# Tuning a nanobody against a DUF6265 protein

The target is a DUF6265 domain-containing protein from Flavobacterium aquatile. Its binding site lies mostly on β-strands and mixes aromatic and aliphatic side chains with charged ones, mainly acidic.

Target sequence: MFILFSILQSCKNKSQIEEANWFIGDWENASDEGSFREIWTKKNDSVYSGLSIVVIEQDTVFYENVSLEQKNDSVFYNVSVKGQNKDQAVSFYLTSSDNDKLVFENPNHDYPSKITYSKVSKDSIVAEIFGLKDGKKITESFPMSRKQ

Starting nanobody (VHH): QVQLVESGGGSVQAGGSLRLSCAASGRTSSLSAMAWFRQAPGKERENVAVIALINDNTYYAESVKGRFTISRDNAKNTVYLQMNSLKPEDTAVYYCAAILNPRPDILRAEKYDYWGQGTQVTVSS

Numbering runs sequentially along each chain and follows no antibody scheme. Every structure and every effect on binding here is computed, not measured. Each mutant changes the binder and is compared with the running best, initially the starting nanobody.

## 1. P104G

Problem: The binder's P104, in CDR3, rests against target F36 and F142. How would you rate P104G as a change to binding?

Solution: Very harmful, most likely, so it is dropped. The mutant cannot be placed reliably on the target, leaving no contacts to interpret. Glycine may leave too little packing surface and too flexible a loop.

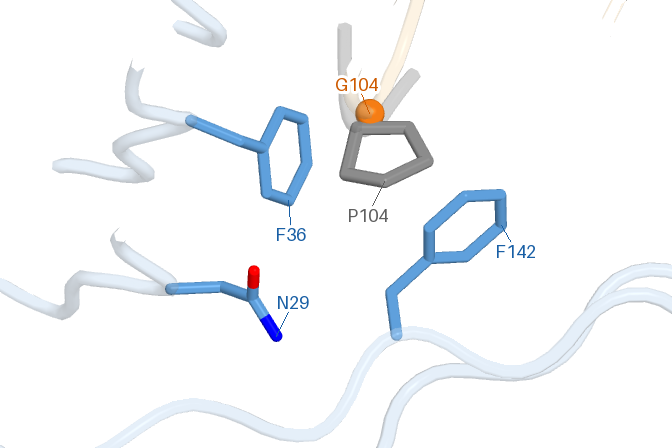
P104G near target N29, F36 and F142, with the old side chain gray, the new residue orange and target residues blue. These views use one predicted model apiece and draw its polar contacts as dashes; the discussion ignores those that don't recur across predictions.

## 2. I54R+Y59H

Problem: In the binder's CDR2, I54 touches target F62, S80 and V81, while Y59 touches target I56 and V61. Would I54R+Y59H strengthen the grip?

Solution: Yes, predicted binding strengthens greatly, and this becomes the running best. R54 forms a salt bridge with target E64, and H59 lies against target I56 and E57 while hydrogen-bonding to D59. Both plausibly suit this acidic surface, though neither can be credited alone.

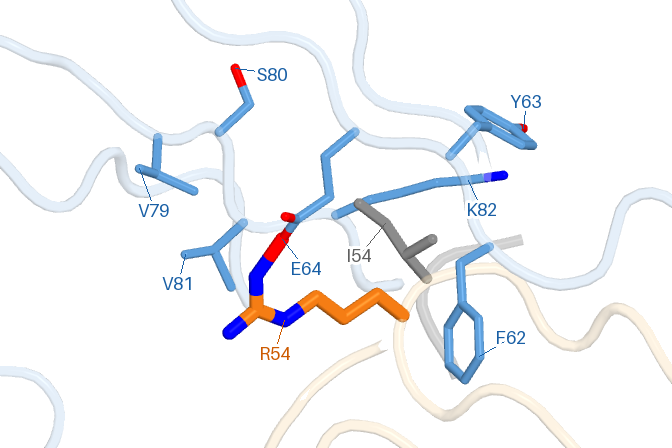
I54R among target F62, E64, S80 and V81.

## 3. H59I

Problem: The binder's H59 contacts target I56, E57 and D59. True or false: H59I would cost some binding.

Solution: True, binding is predicted to fall, so H59 stays. Isoleucine meets target I56 and V61 but gives up E57 and the hydrogen bond to D59. A purely hydrophobic side chain seems a poorer match for this partly acidic patch.

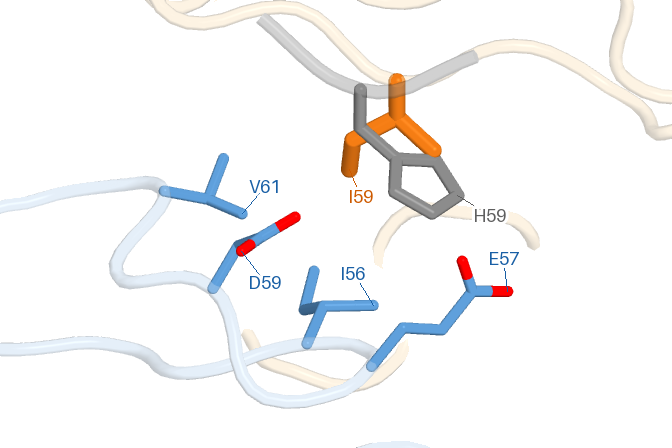
H59I beside target I56, E57, D59 and V61.

## 4. N57W+L107V

Problem: The binder's N57, in CDR2, hydrogen-bonds to the backbone of target T60 and touches V61. Its L107, in CDR3, leans on target I56. Is the binder worse after N57W+L107V than the running best?

Solution: No, it is predicted to bind about the same, and the pair is not kept. The binder shifts, with W57 covering target I56, D59 and V61 and hydrogen-bonding to D59, while V107 only grazes target E33. Binder H59 loses its packing, so gains and losses may cancel.

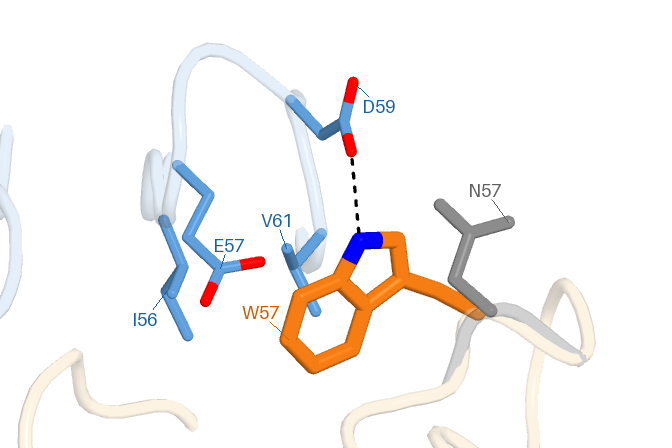
N57W near target I56, D59 and V61, with the old binder laid onto the new pose.

## 5. N55Q

Problem: The binder's N55, in CDR2, hydrogen-bonds to the backbone of target V61. How would binding shift with N55Q?

Solution: It would probably strengthen, and Q55 joins the running best. Glutamine bonds to the backbone of target Y63 and nestles against F62, Y63 and V81, while binder N57 picks up the backbone of target V61. The extra methylene apparently adds reach and packing while preserving an amide for hydrogen bonding.

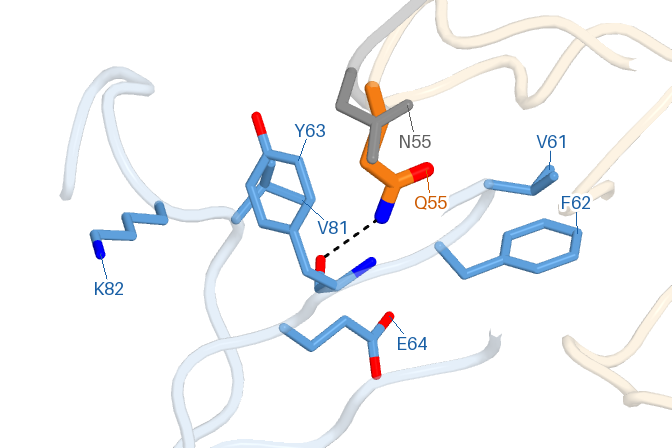
N55Q with target V61, F62, Y63 and V81.

## 6. R108Y+Y114R

Problem: In the binder's CDR3, R108 forms a salt bridge with target E33, and Y114 touches target K133 and hydrogen-bonds to D134. Would R108Y+Y114R be a step backward?

Solution: No, the prediction is more like standing still, and neither change is kept. Y108 hydrogen-bonds to target E33, and R114 forms a salt bridge with target D134. Moving the charge pairing between acidic residues may be an even trade.

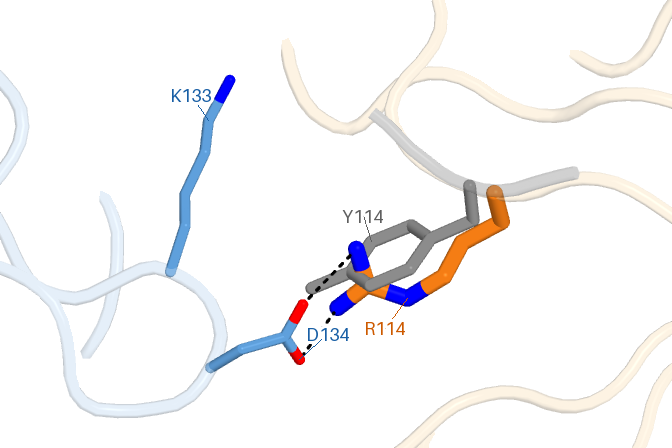
Y114R beside target K133 and D134.

## 7. S32D

Problem: The binder's S32, in CDR1, only brushes target F62. How would you rate S32D?

Solution: Neutral, most likely, so S32 remains. Aspartate makes similarly faint contact with target F62, which suggests that this position contributes little.

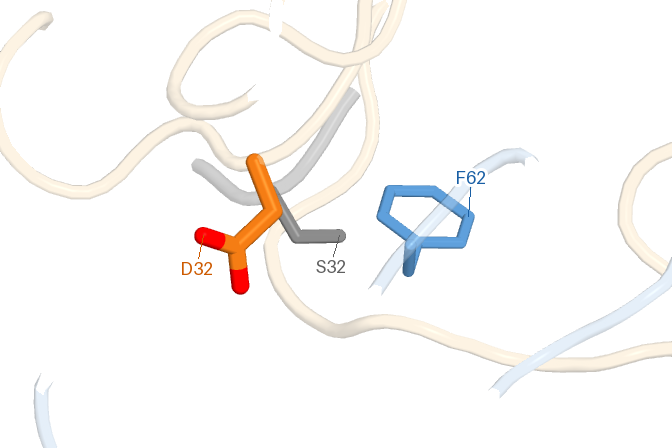
S32D near target F62.

## 8. Q55V+P104Q

Problem: The binder's Q55 engages target F62, Y63 and V81, and its P104 now sits on target G34, S35, F36 and V54. Would Q55V+P104Q tighten the grip?

Solution: No, the modelled grip weakens sharply, and the pair is discarded. V55 touches only target Y63, Q104 scarcely reaches target V54, and in the shifted pose binder N57 loses its bonds to the target backbone. Valine's side chain cannot hydrogen-bond, which may unsettle CDR2, but this mutant cannot separate the two changes.

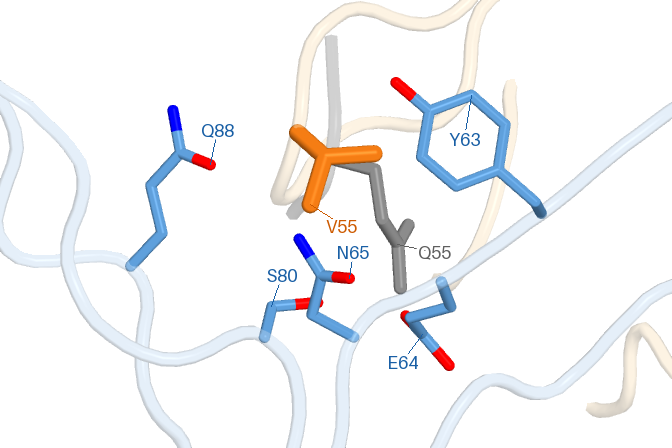
Q55V near target Y63, E64 and S80, with the old binder laid onto the new pose.

## 9. L100D+D113Q

Problem: In the binder's CDR3, L100 lies against target Y111 and K133, and D113 forms a salt bridge with that lysine. True or false: L100D+D113Q would cost some binding.

Solution: True, predicted binding drops, and the running best stands. D100 takes over the salt bridge but does not touch target Y111, while Q113 hardly meets target K133. The relocated charge may not repay the lost packing, though either change could be responsible.

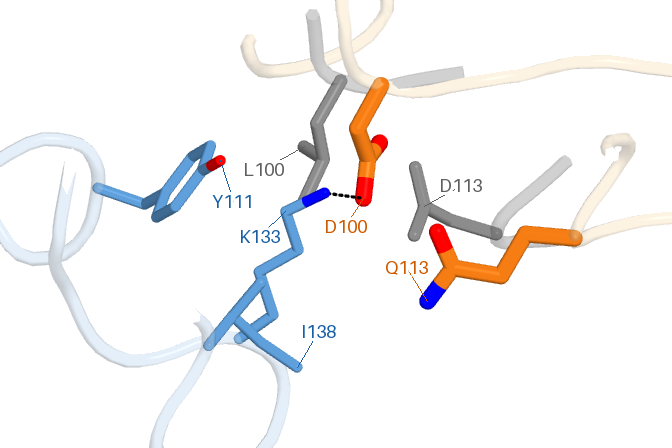
L100D+D113Q with target Y111, K133 and I138.

## 10. P102M

Problem: The binder's P102, in CDR3, presses on target F62. Is the binder worse after P102M than the running best?

Solution: Yes, it is predicted to bind worse, so P102 stays. Methionine reaches target V54, V61 and F62, but binder A33 and A52 lose their contact with that phenylalanine. The longer side chain probably crowds its neighbours away from the ring.

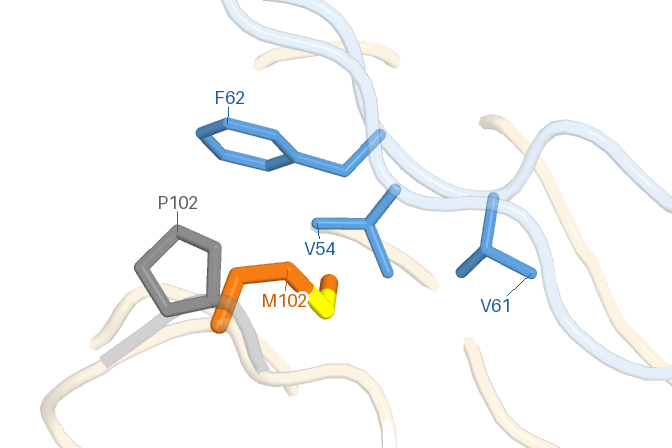
P102M against target V54, V61 and F62.

## 11. N101S

Problem: The binder's N101, in CDR3, hydrogen-bonds to target Y111 and E140 and touches I129. How would binding shift with N101S?

Solution: It would probably strengthen, and this mutant becomes the running best. S101 simply rests against target E140, while binder R103 gains contact with target F142. A smaller residue may let the loop settle, but with hydrogen bonds lost, the contacts do not readily explain the gain.

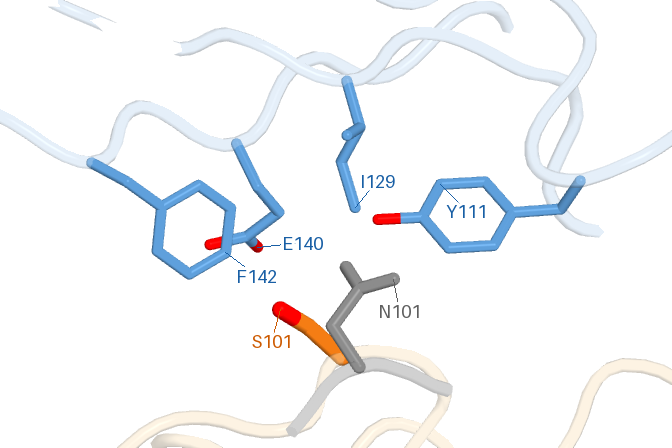
N101S among target Y111, I129, E140 and F142.

## 12. P104Q

Problem: The binder's P104 still covers target G34, S35, F36 and V54. Would P104Q alone be a step backward?

Solution: No, computed binding holds about level, and the change is not adopted. Glutamine lies along target G34, S35 and F36, hydrogen-bonding to target N29 and the F36 backbone. Unlike glycine, it seems able to replace proline's packing. This points toward Q55V as the trouble in mutant 8, although that mutant also lacks N101S.

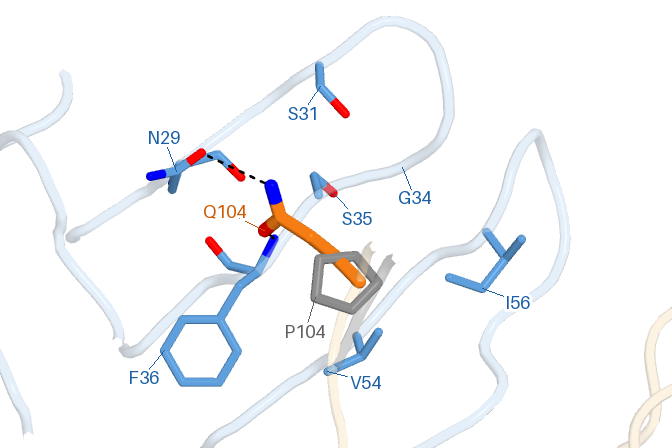
P104Q with target N29, G34, S35 and F36.

## 13. D113E

Problem: The binder's D113 forms a salt bridge with target K133. How would you rate D113E?

Solution: Harmful, most likely, so D113 is retained. Glutamate still touches target K133 but loses the salt bridge and sits near the like charge of target E140. The extra length probably misplaces the carboxylate.

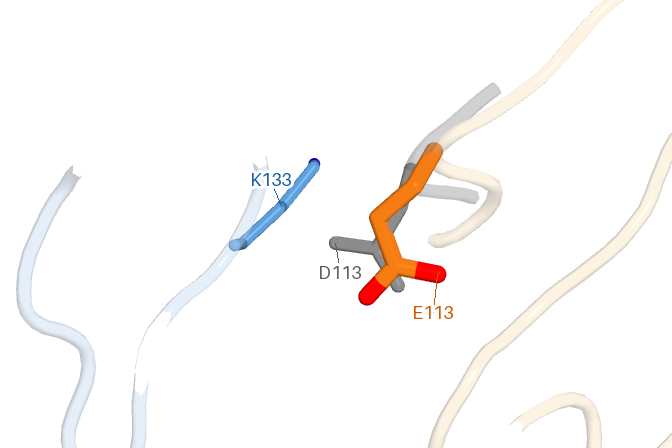
D113E beside target K133.

## 14. H59N

Problem: The binder's H59 lies against target I56 and E57 and hydrogen-bonds to D59. Would H59N strengthen the grip?

Solution: No, the predicted grip weakens, and histidine stays. Asparagine bonds to target D59 and the I56 backbone but loses the packing. Together with H59I, this suggests that the position needs both polarity and packing surface, which histidine's ring supplies.

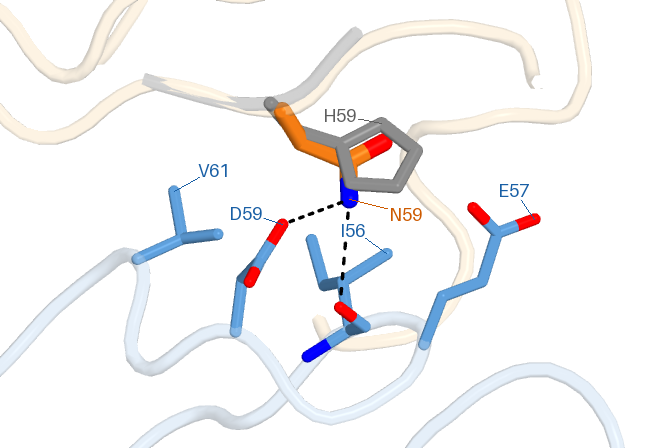
H59N beside target I56, E57 and D59.

## 15. P102S

Problem: The binder's P102 rests on target F62. True or false: P102S would cost some binding.

Solution: False; binding is expected to hold about steady, and the running best is unchanged. Serine also touches target F62. Set beside P102M, this suggests that small size matters more here than proline's rigidity.

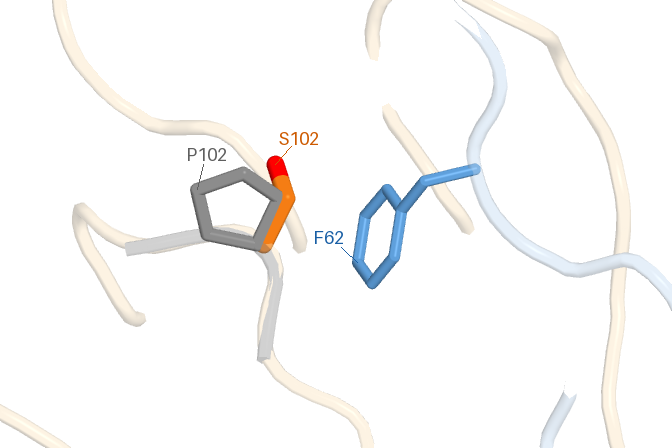
P102S next to target F62.

## What this target wants

The best design overall carries I54R+N55Q+Y59H+N101S. It is predicted to bind far better than the start, with a confidently modelled interface.

Final sequence: QVQLVESGGGSVQAGGSLRLSCAASGRTSSLSAMAWFRQAPGKERENVAVIALRQDNTHYAESVKGRFTISRDNAKNTVYLQMNSLKPEDTAVYYCAAILSPRPDILRAEKYDYWGQGTQVTVSS

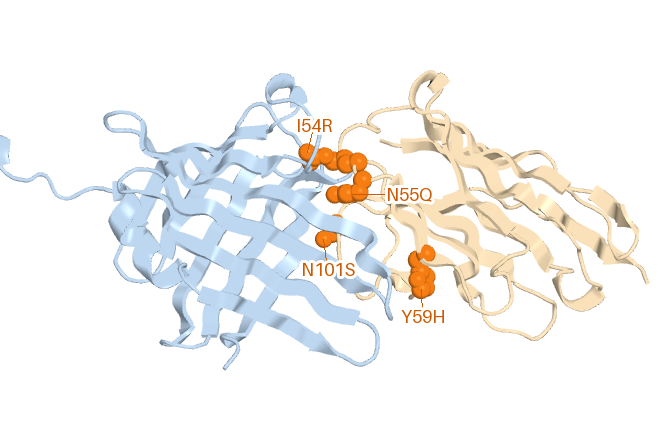
The whole final complex, with the target pale blue, the binder pale orange and side chains that differ from the start as orange spheres.

In the binder's CDR2, the predictions favor polar side chains that also pack. Arginine at 54 and histidine at 59, introduced together, meet target E64 and D59, while glutamine at 55 and asparagine at 57 hydrogen-bond to the backbone of a target strand.

In CDR3, they favor serine over asparagine at 101, a small residue at 102 against target F62, and proline or glutamine at 104 over target G34 to F36. Aspartate at 113 suits target K133, and leucine at 100 is worth keeping against target Y111, though it is never tested alone.

The predictions argue against glycine at binder position 104, methionine at 102, glutamate at 113, isoleucine or asparagine at 59, and probably valine at 55. They also suggest weighing any new contact against what neighbouring residues give up to make room for it.